Side-chain substitutions in a minibinder against the toxin RelE

The binder in this series covered a surface of RelE where strands and helices meet. The strands offered exposed backbone and a patch of aromatic and aliphatic side chains, while the helices presented leucines bordered by polar and charged residues. This RelE toxin came from a termite gut metagenome, and the binder was a helical minibinder of 94 residues.

Target sequence: MKYVFGKQFNKDIEKLSKQYLASLLQIVSEVEEAKSIEDIPCKKLVGATKRAYRIRMGDYRITFILFVFDEKTIGFQRILIRGEAYNKEYMRQLLLQEKQSKKDN

Starting binder sequence: SKKVERILKEVLKNAKKLAKAIKELDKKDKKNPDDKGYEGSGHLNRVILLIIGLEKGMSINDALKFLRFLARKVEDKKIKKMTKKVIKIGEKVN

Backbone model:
Amino acid sequence: MKYVFGKQFNKDIEKLSKQYLASLLQIVSEVEEAKSIEDIPCKKLVGATKRAYRIRMGDYRITFILFVFDEKTIGFQRILIRGEAYNKEYMRQLLLQEKQSKKDN
Amino acid sequence: SKKVERILKEVLKNAKKLAKAIKELDKKDKKNPDDKGYEGSGHLNRVILLIIGLEKGMSINDALKFLRFLARKVEDKKIKKMTKKVIKIGEKVN
């Protein structure tokens, strides 16, 4: 599958240790080889948009959105501590971001 | 390990050249406005992540694993050749 990094995702990367950077590179490689979302070890973010997912990376959760237009491109959003990925405020922000993206198309 | 430091500096220099070349290739591919808020191609983002990892003390051998992946996946002949050059430089560490 294809992938792109969001601006905040790039900032989150700068905070990672070298061990977590190696883990992220492995995850990104697995995403690139995946044929569909089912090939990625991810779960839907319950209470967020229908298109928001997370991947477990140790104590972190990598959040991403599956693009509607081709369902073969993902947009990496954040690298969050486990508890923060399930925060109701973050879930609300993901939902608002999706609604704004649809309007601006 | 003065040898390793010299090799690391050369790998970083050439990895930065590779990132610049991928960025120029991405400019030729006009993106749909829907991509607003995202930065670069997946290939560019991989190389940037490798540069950050190397600067934070990722081993050259770990970086080579991911560079070999990029060389296998990239379709552009120039980018593939440049990636293989970075690999050849990094392999001198062994």
């Amino acid at each position: 599958m294809k992938y792109v990094f969001g601006k905040q995702f790039n900032k989150d990367i700068e905070k990672l240790s070298k061990q977590y950077l190696a883990s992220l590179l492995q995850i990104v490689s697995e995403v690139e080889e995946a044929k569909s979302i089912e090939d990625i070890p991810c779960k839907k973010l319950v209470g967020a948009t229908k298109r928001a997912y997370r991947i477990r990376m140790g104590d972190y959760r990598i959040t991403f959105i599956l693009f509607v237009f081709d369902e073969k491109t993902i947009g990496f959003q954040r690298i969050l501590i486990r508890g923060e990925a399930y925060n109701k405020e973050y879930m609300r922000q993901l939902l608002l971001q999706e609604k704004q993206s649809k309007k601006d198309n | 390990s003065k040898k390793v430091e010299r090799i690391l500096k050369e790998v970083l220099k050439n990895a930065k050249k590779l990132a610049k070349a991928i960025k120029e290739l991405d400019k030729k591919d006009k993106k749909n406005p829907d991509d607003k808020g995202y930065e670069g191609s997946g290939h560019l983002n991989r190389v940037i992540l490798l540069i950050i990892g190397l600067e934070k003390g990722m081993s050259i051998n770990d970086a080579l694993k991911f560079l070999r992946f990029l060389a296998r996946k990239v379709e552009d002949k120039k980018i593939k050749k440049m990636t293989k050059k970075v690999i050849k430089i990094g392999e001198k560490v062994n």

All structures and all gains or losses in binding described here were computed, and none was checked by experiment. Each variant was built on, and compared with, the best design up to that point, called the parent. All substitutions were in the binder.

The first variant was Y38->F, in a binder loop. The tyrosine lay against target V4, F5, G6, F67 and G75 and formed a hydrogen bond with Q77. Predicted binding was greatly improved, and the variant became the parent. The phenylalanine gave up the hydrogen bond, kept the other contacts and also reached target I65. Elsewhere, the backbone of binder G57 gained a hydrogen bond to target K18. In this design, the largely nonpolar patch probably accommodated a plain ring more easily than one with a hydroxyl to place.

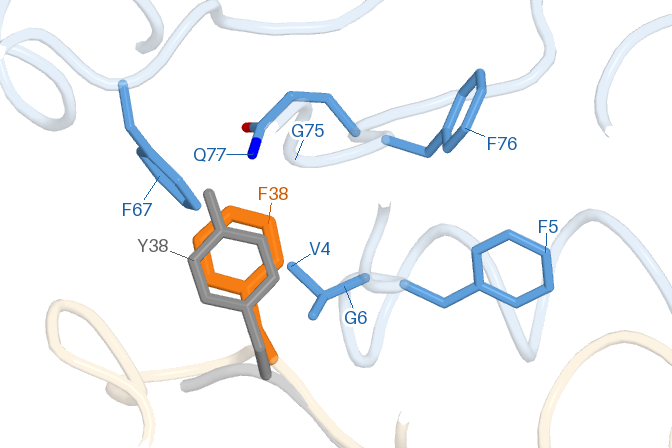
Y38->F, with the old side chain in gray, the new one in orange and target residues, including V4, F5, F67 and Q77, in blue. Throughout, dashed lines are the polar contacts of just the one model drawn; a bond that most other predictions lack is treated as absent in the text.

The next variant combined D34->I with the reversal F38->Y. Binder D34, also in a loop, only grazed target N105, while F38 occupied the strand patch. The pair ranked lower. The isoleucine found no lasting contact, and the tyrosine hydrogen-bonded to target Q77 and Q97 but lost F5 and I65. The polar contacts may not have repaid the lost packing, although either substitution could have been responsible.

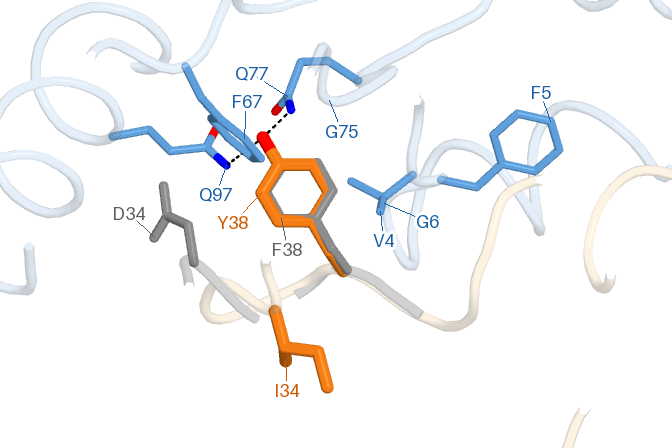
F38->Y and D34->I, with target V4, F5, F67, Q77 and Q97.

F38->M was then paired with K73->Y. The phenylalanine sat on the strands, and K73, in the binder's third helix, rested against target E32. This was a far poorer predicted binder. The complex could not be modelled with confidence, so there were no reliable contacts to explain the drop or assign it to one substitution.

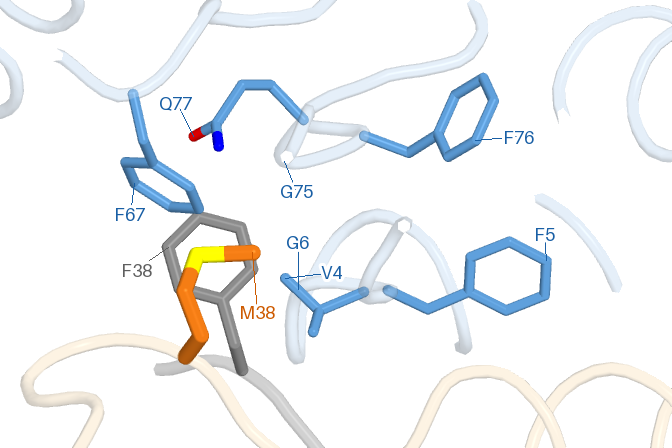
F38->M, with target V4, F5, F67 and Q77.

N45->Q lengthened an amide side chain in the binder's second helix, where the asparagine leaned on target F5. The substitution was computed to be strongly unfavorable. Again, no dependable placement of the binder emerged. Since glutamine differs by a single methylene group, limited room beside the target ring was a plausible cause.

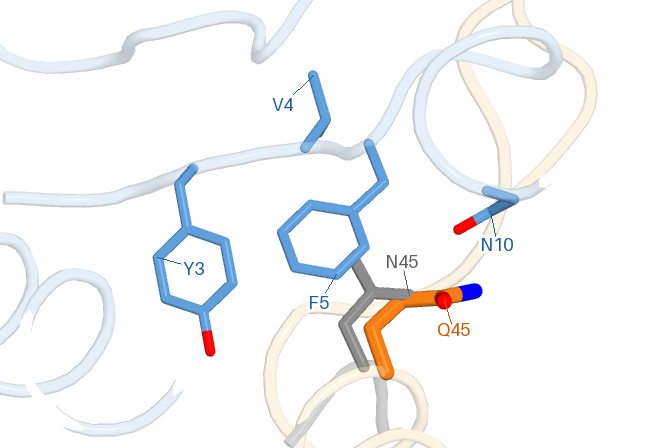
N45->Q, with target Y3, V4, F5 and N10.

D62->E made a similar extension to an acidic residue in the third helix, one with no persistent target contact. Predicted binding was reduced, and the parent was kept. The glutamate just brushed target A22, which did little to explain the result.

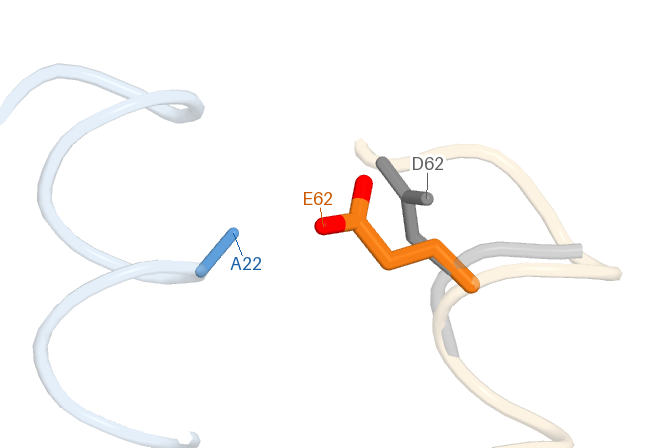
D62->E, with target A22.

D35->P replaced another aspartate that had no regular partner on the target, this time in the loop leading to F38. The variant ranked higher and became the parent. The proline settled against target F67 and F69, while binder E39 and K73 lost their packing against target K7 and E32, respectively. Its nonpolar ring probably suited the aromatic surface better than a carboxylate did, and its restricted backbone may have steadied the loop.

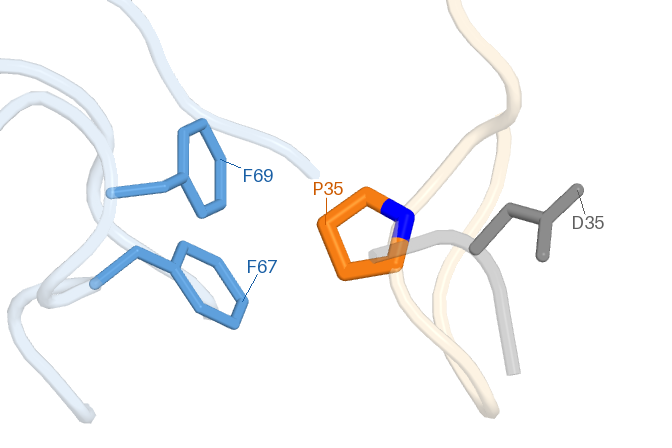
D35->P, with target F67 and F69.

G57->Q added a side chain at a loop position whose backbone hydrogen-bonded to target K18. It was predicted to weaken binding sharply. The glutamine made only glancing contact with K18, and the hydrogen bond disappeared. Binder M58 gained contact with target L25, but binder L49, L50 and F66 lost theirs with target F5, L25 and A22, respectively. Glycine can adopt backbone angles that are difficult for other residues, so replacing it may have reshaped the loop and shifted the flanking helices.

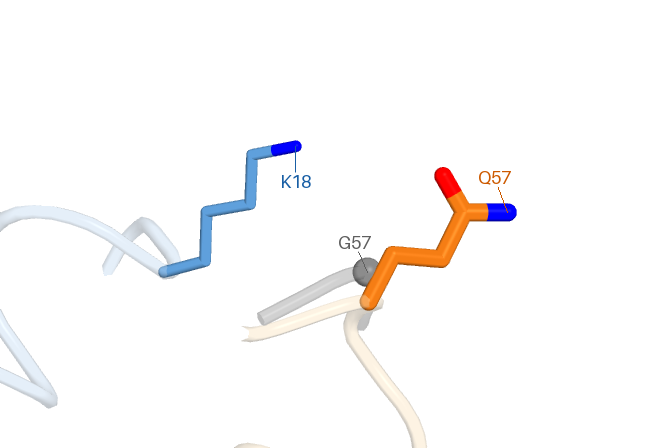
G57->Q, with target K18.

N45->Q was tried again on the parent containing P35, where the asparagine still lay against target F5. The variant ranked far lower. Here the glutamine could be modelled, and it stayed on F5. Some contacts appeared elsewhere, including a hydrogen bond from binder R46 to target Y3. However, the backbone hydrogen bonds from binder G37 to target K7 and from binder G57 to target K18 were lost, as was the packing of binder L50 on target L25. The longer side chain seemed to fit only by displacing other parts of the interface.

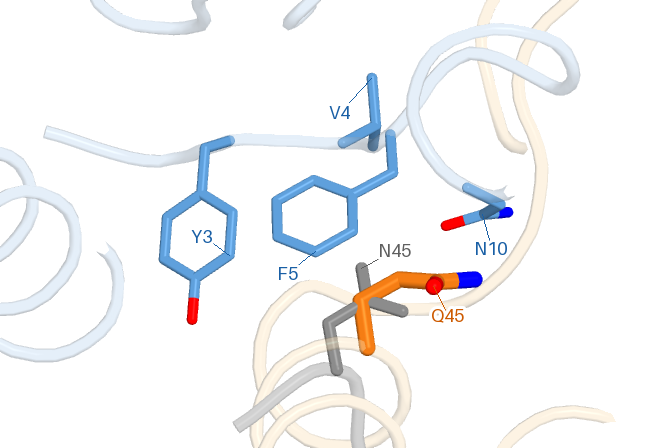
N45->Q, shown among target Y3, V4, F5 and N10.

Another variant joined I52->W with K65->R. In the second helix, I52 lightly touched target I13 and L21, and in the third, K65 hydrogen-bonded to target Q26. Together the substitutions were computed to be highly unfavorable. The tryptophan packed against target I13 and E14, the arginine kept the bond to Q26, and binder P35 lost contact with target F69. The bulky indole may have altered how the binder sat, but its effect could not be separated from that of the arginine.

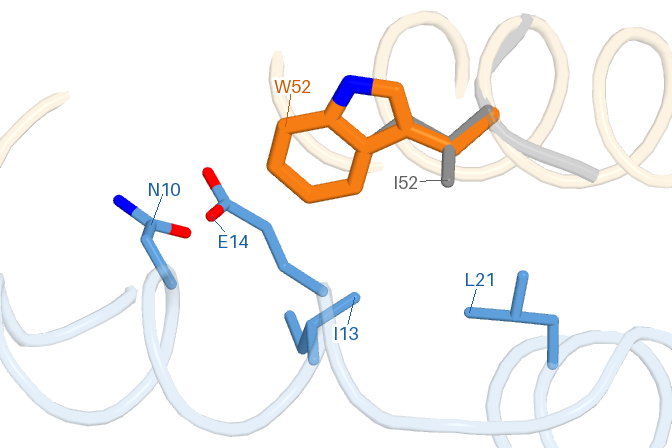
I52->W, with target N10, I13, E14 and L21.

F38->M was next made alone. In this parent, the ring touched target V4, F5, G6, F67, G75 and Q77. Predicted binding was greatly reduced. The methionine retained only V4, F67 and G75, and neighboring binder G37 lost its backbone hydrogen bond to target K7. A narrow, flexible side chain apparently could not cover the patch as a flat ring did, despite being hydrophobic.

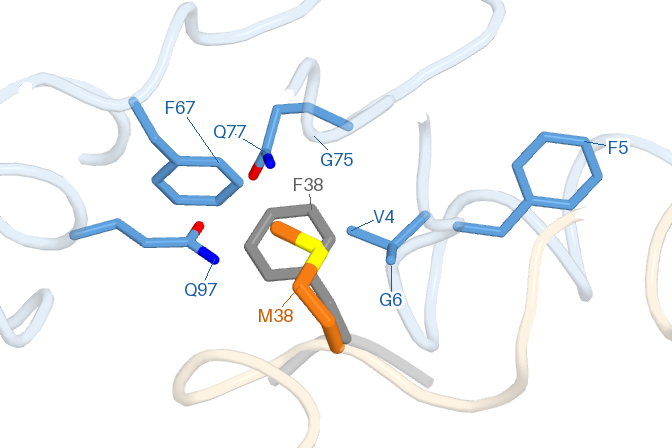
F38->M, with target V4, F5, G6, F67 and G75.

F38->Y was then combined with F69->H. Binder F38 covered the strand patch, and binder F69, in the third helix, lay across target S29, E32 and E33. The result was a much poorer predicted binder. The tyrosine hydrogen-bonded to target Q77, and the histidine kept S29 and hydrogen-bonded to E33 but left E32. The hydrogen bonds from binder R46 to target S29 and from binder G57 to target K18 also disappeared. Making both rings more polar may have unsettled the fit, though the share of each was unclear.

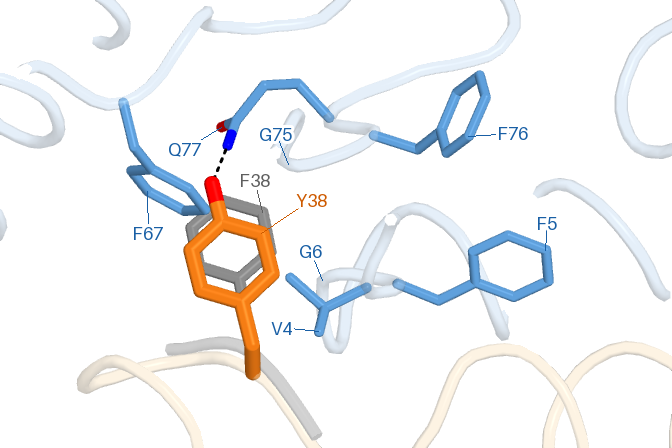
F38->Y, with target V4, F5, F67, G75 and Q77.

L49->T and L50->I changed adjacent residues in the second helix. L49 touched target F5, I13, L24 and L25, while L50 touched L25. The pair was predicted to strengthen binding, and both substitutions passed into the parent. Each new side chain packed only against L25, and binder P35 lost target F69. Meanwhile, binder G42 gained a backbone-to-backbone hydrogen bond with target Y3, and binder E39 regained contact with target K7. Less bulk here may have let the binder settle closer to the strand, but neither substitution was tested alone.

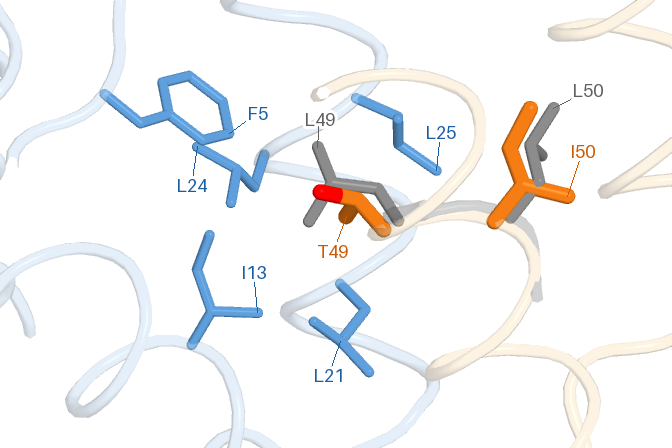
L49->T and L50->I, with target F5, I13, L21, L24 and L25.

D62->E was repeated on this parent, in which the aspartate again had no stable target contact. Predicted binding was essentially unchanged, so the substitution was not kept. As before, the glutamate only skimmed target A22, whose methyl group presumably had little to offer a carboxylate.

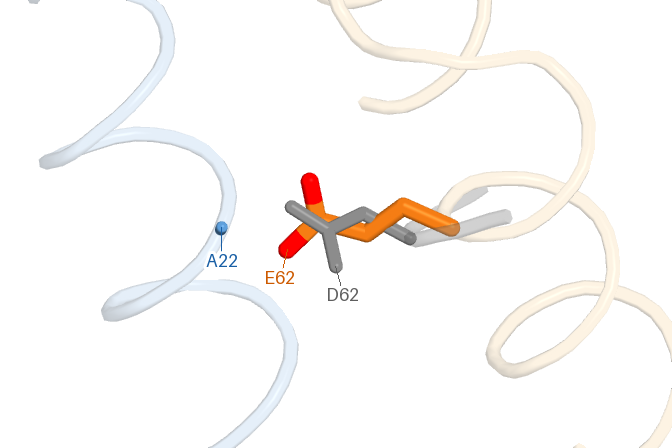
D62->E, shown beside target A22.

The next pairing was F38->Y with I48->K. The phenylalanine contacted the strand patch, including target I65 and Q77, whereas I48, in the second helix, made no sustained contact. The variant ranked about level with the parent, which was retained. The tyrosine lost I65 and hydrogen-bonded to Q77, and the lysine found no partner. The hydroxyl thus seemed tolerable in this background, although its contacts matched those in the starting design and did not explain the difference.

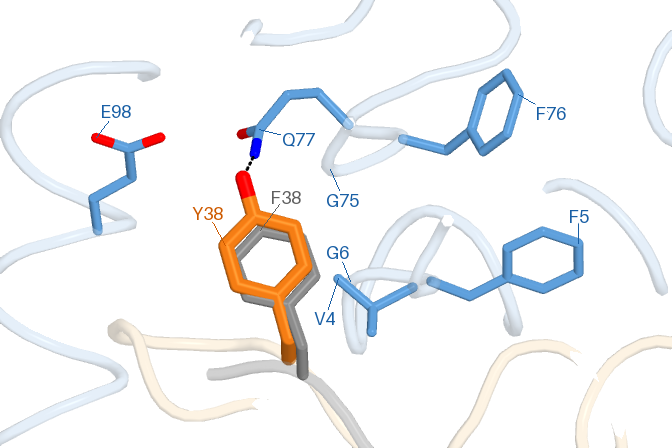
F38->Y, with target V4, F5, G6, G75 and Q77.

I48->K was also made by itself, placing a charge where the isoleucine had not engaged the target. It was computed to be roughly neutral and was not carried forward. The lysine did not engage the target either, suggesting that it had not masked a large effect of tyrosine in the previous variant.

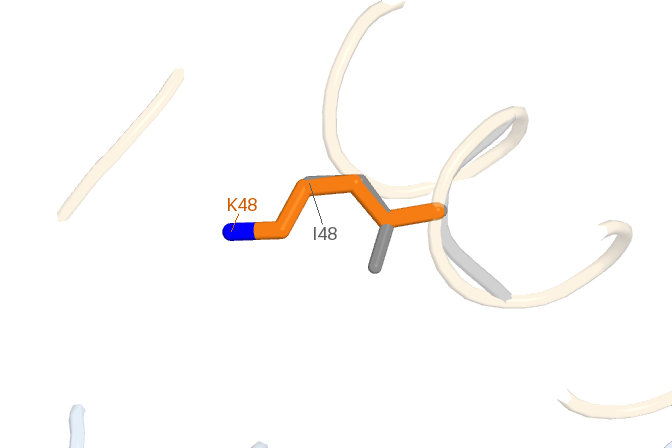
I48->K, with no target residue near enough to be drawn.

F38->Y was then paired with D62->E, changing the ring on the strand patch and the aspartate that lacked a steady partner. Predicted binding stayed about the same, and the parent stood. The tyrosine again exchanged contact with target I65 for a hydrogen bond to Q77, and the glutamate now rested against target A22. This supported the inference that the cost of tyrosine depended on the rest of the interface.

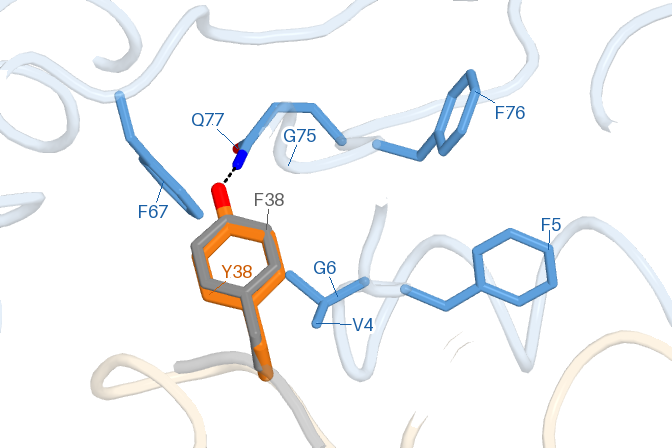
F38->Y, shown among target V4, F5, F67, F76 and Q77.

The best design overall carried D35->P, Y38->F, L49->T and L50->I. It ranked far higher than the starting design, and its interface was modelled with confidence.

Final binder sequence: SKKVERILKEVLKNAKKLAKAIKELDKKDKKNPDPKGFEGSGHLNRVITIIIGLEKGMSINDALKFLRFLARKVEDKKIKKMTKKVIKIGEKVN

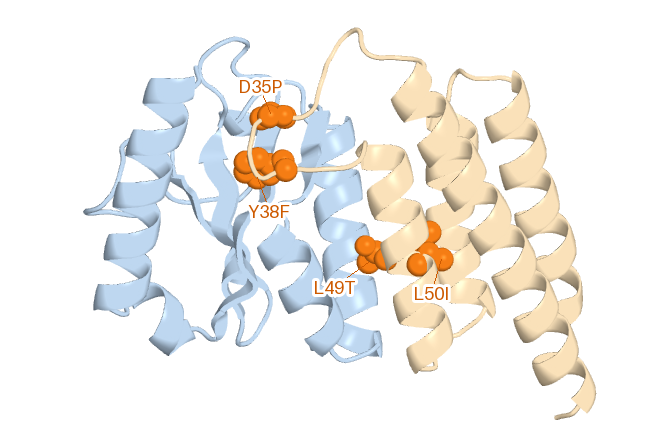
The final complex, with the target in pale blue, the binder in pale orange and the side chains that differ from the start as orange spheres.

On the strands of RelE, the predictions favored an aromatic ring at binder position 38, lying over target V4, F5, I65 and F67. Phenylalanine was the most dependable choice, and tyrosine matched it only in designs containing T49 and I50. They also favored proline at position 35 against target F67 and the short amide of N45 against target F5. Around these, binder G37, E39 and G42 paired their backbones with those of target K7, F5 and Y3.

On the target's helices, the predictions favored the beta-branched binder pair T49 and I50 against target L25, and glycine at position 57 beside target K18. Binder M58 and F66 covered the nonpolar stretch around target L21, A22 and L25, and binder F69 lay across target S29, E32 and E33. The basic binder residues R46, K56, K65 and K73 supplied hydrogen bonds and salt bridges, although none of these supporting positions was varied alone.

The clearest things to avoid, according to the predictions, were methionine at position 38 and glutamine at 45 or 57, along with the combinations of W52 with R65 and Y38 with H69. Glutamate at 62 and lysine at 48 brought no computed benefit. Larger side chains and extra side-chain hydrogen bonds were no guarantee of improvement, and the favored designs combined nonpolar packing with intact backbone hydrogen bonds.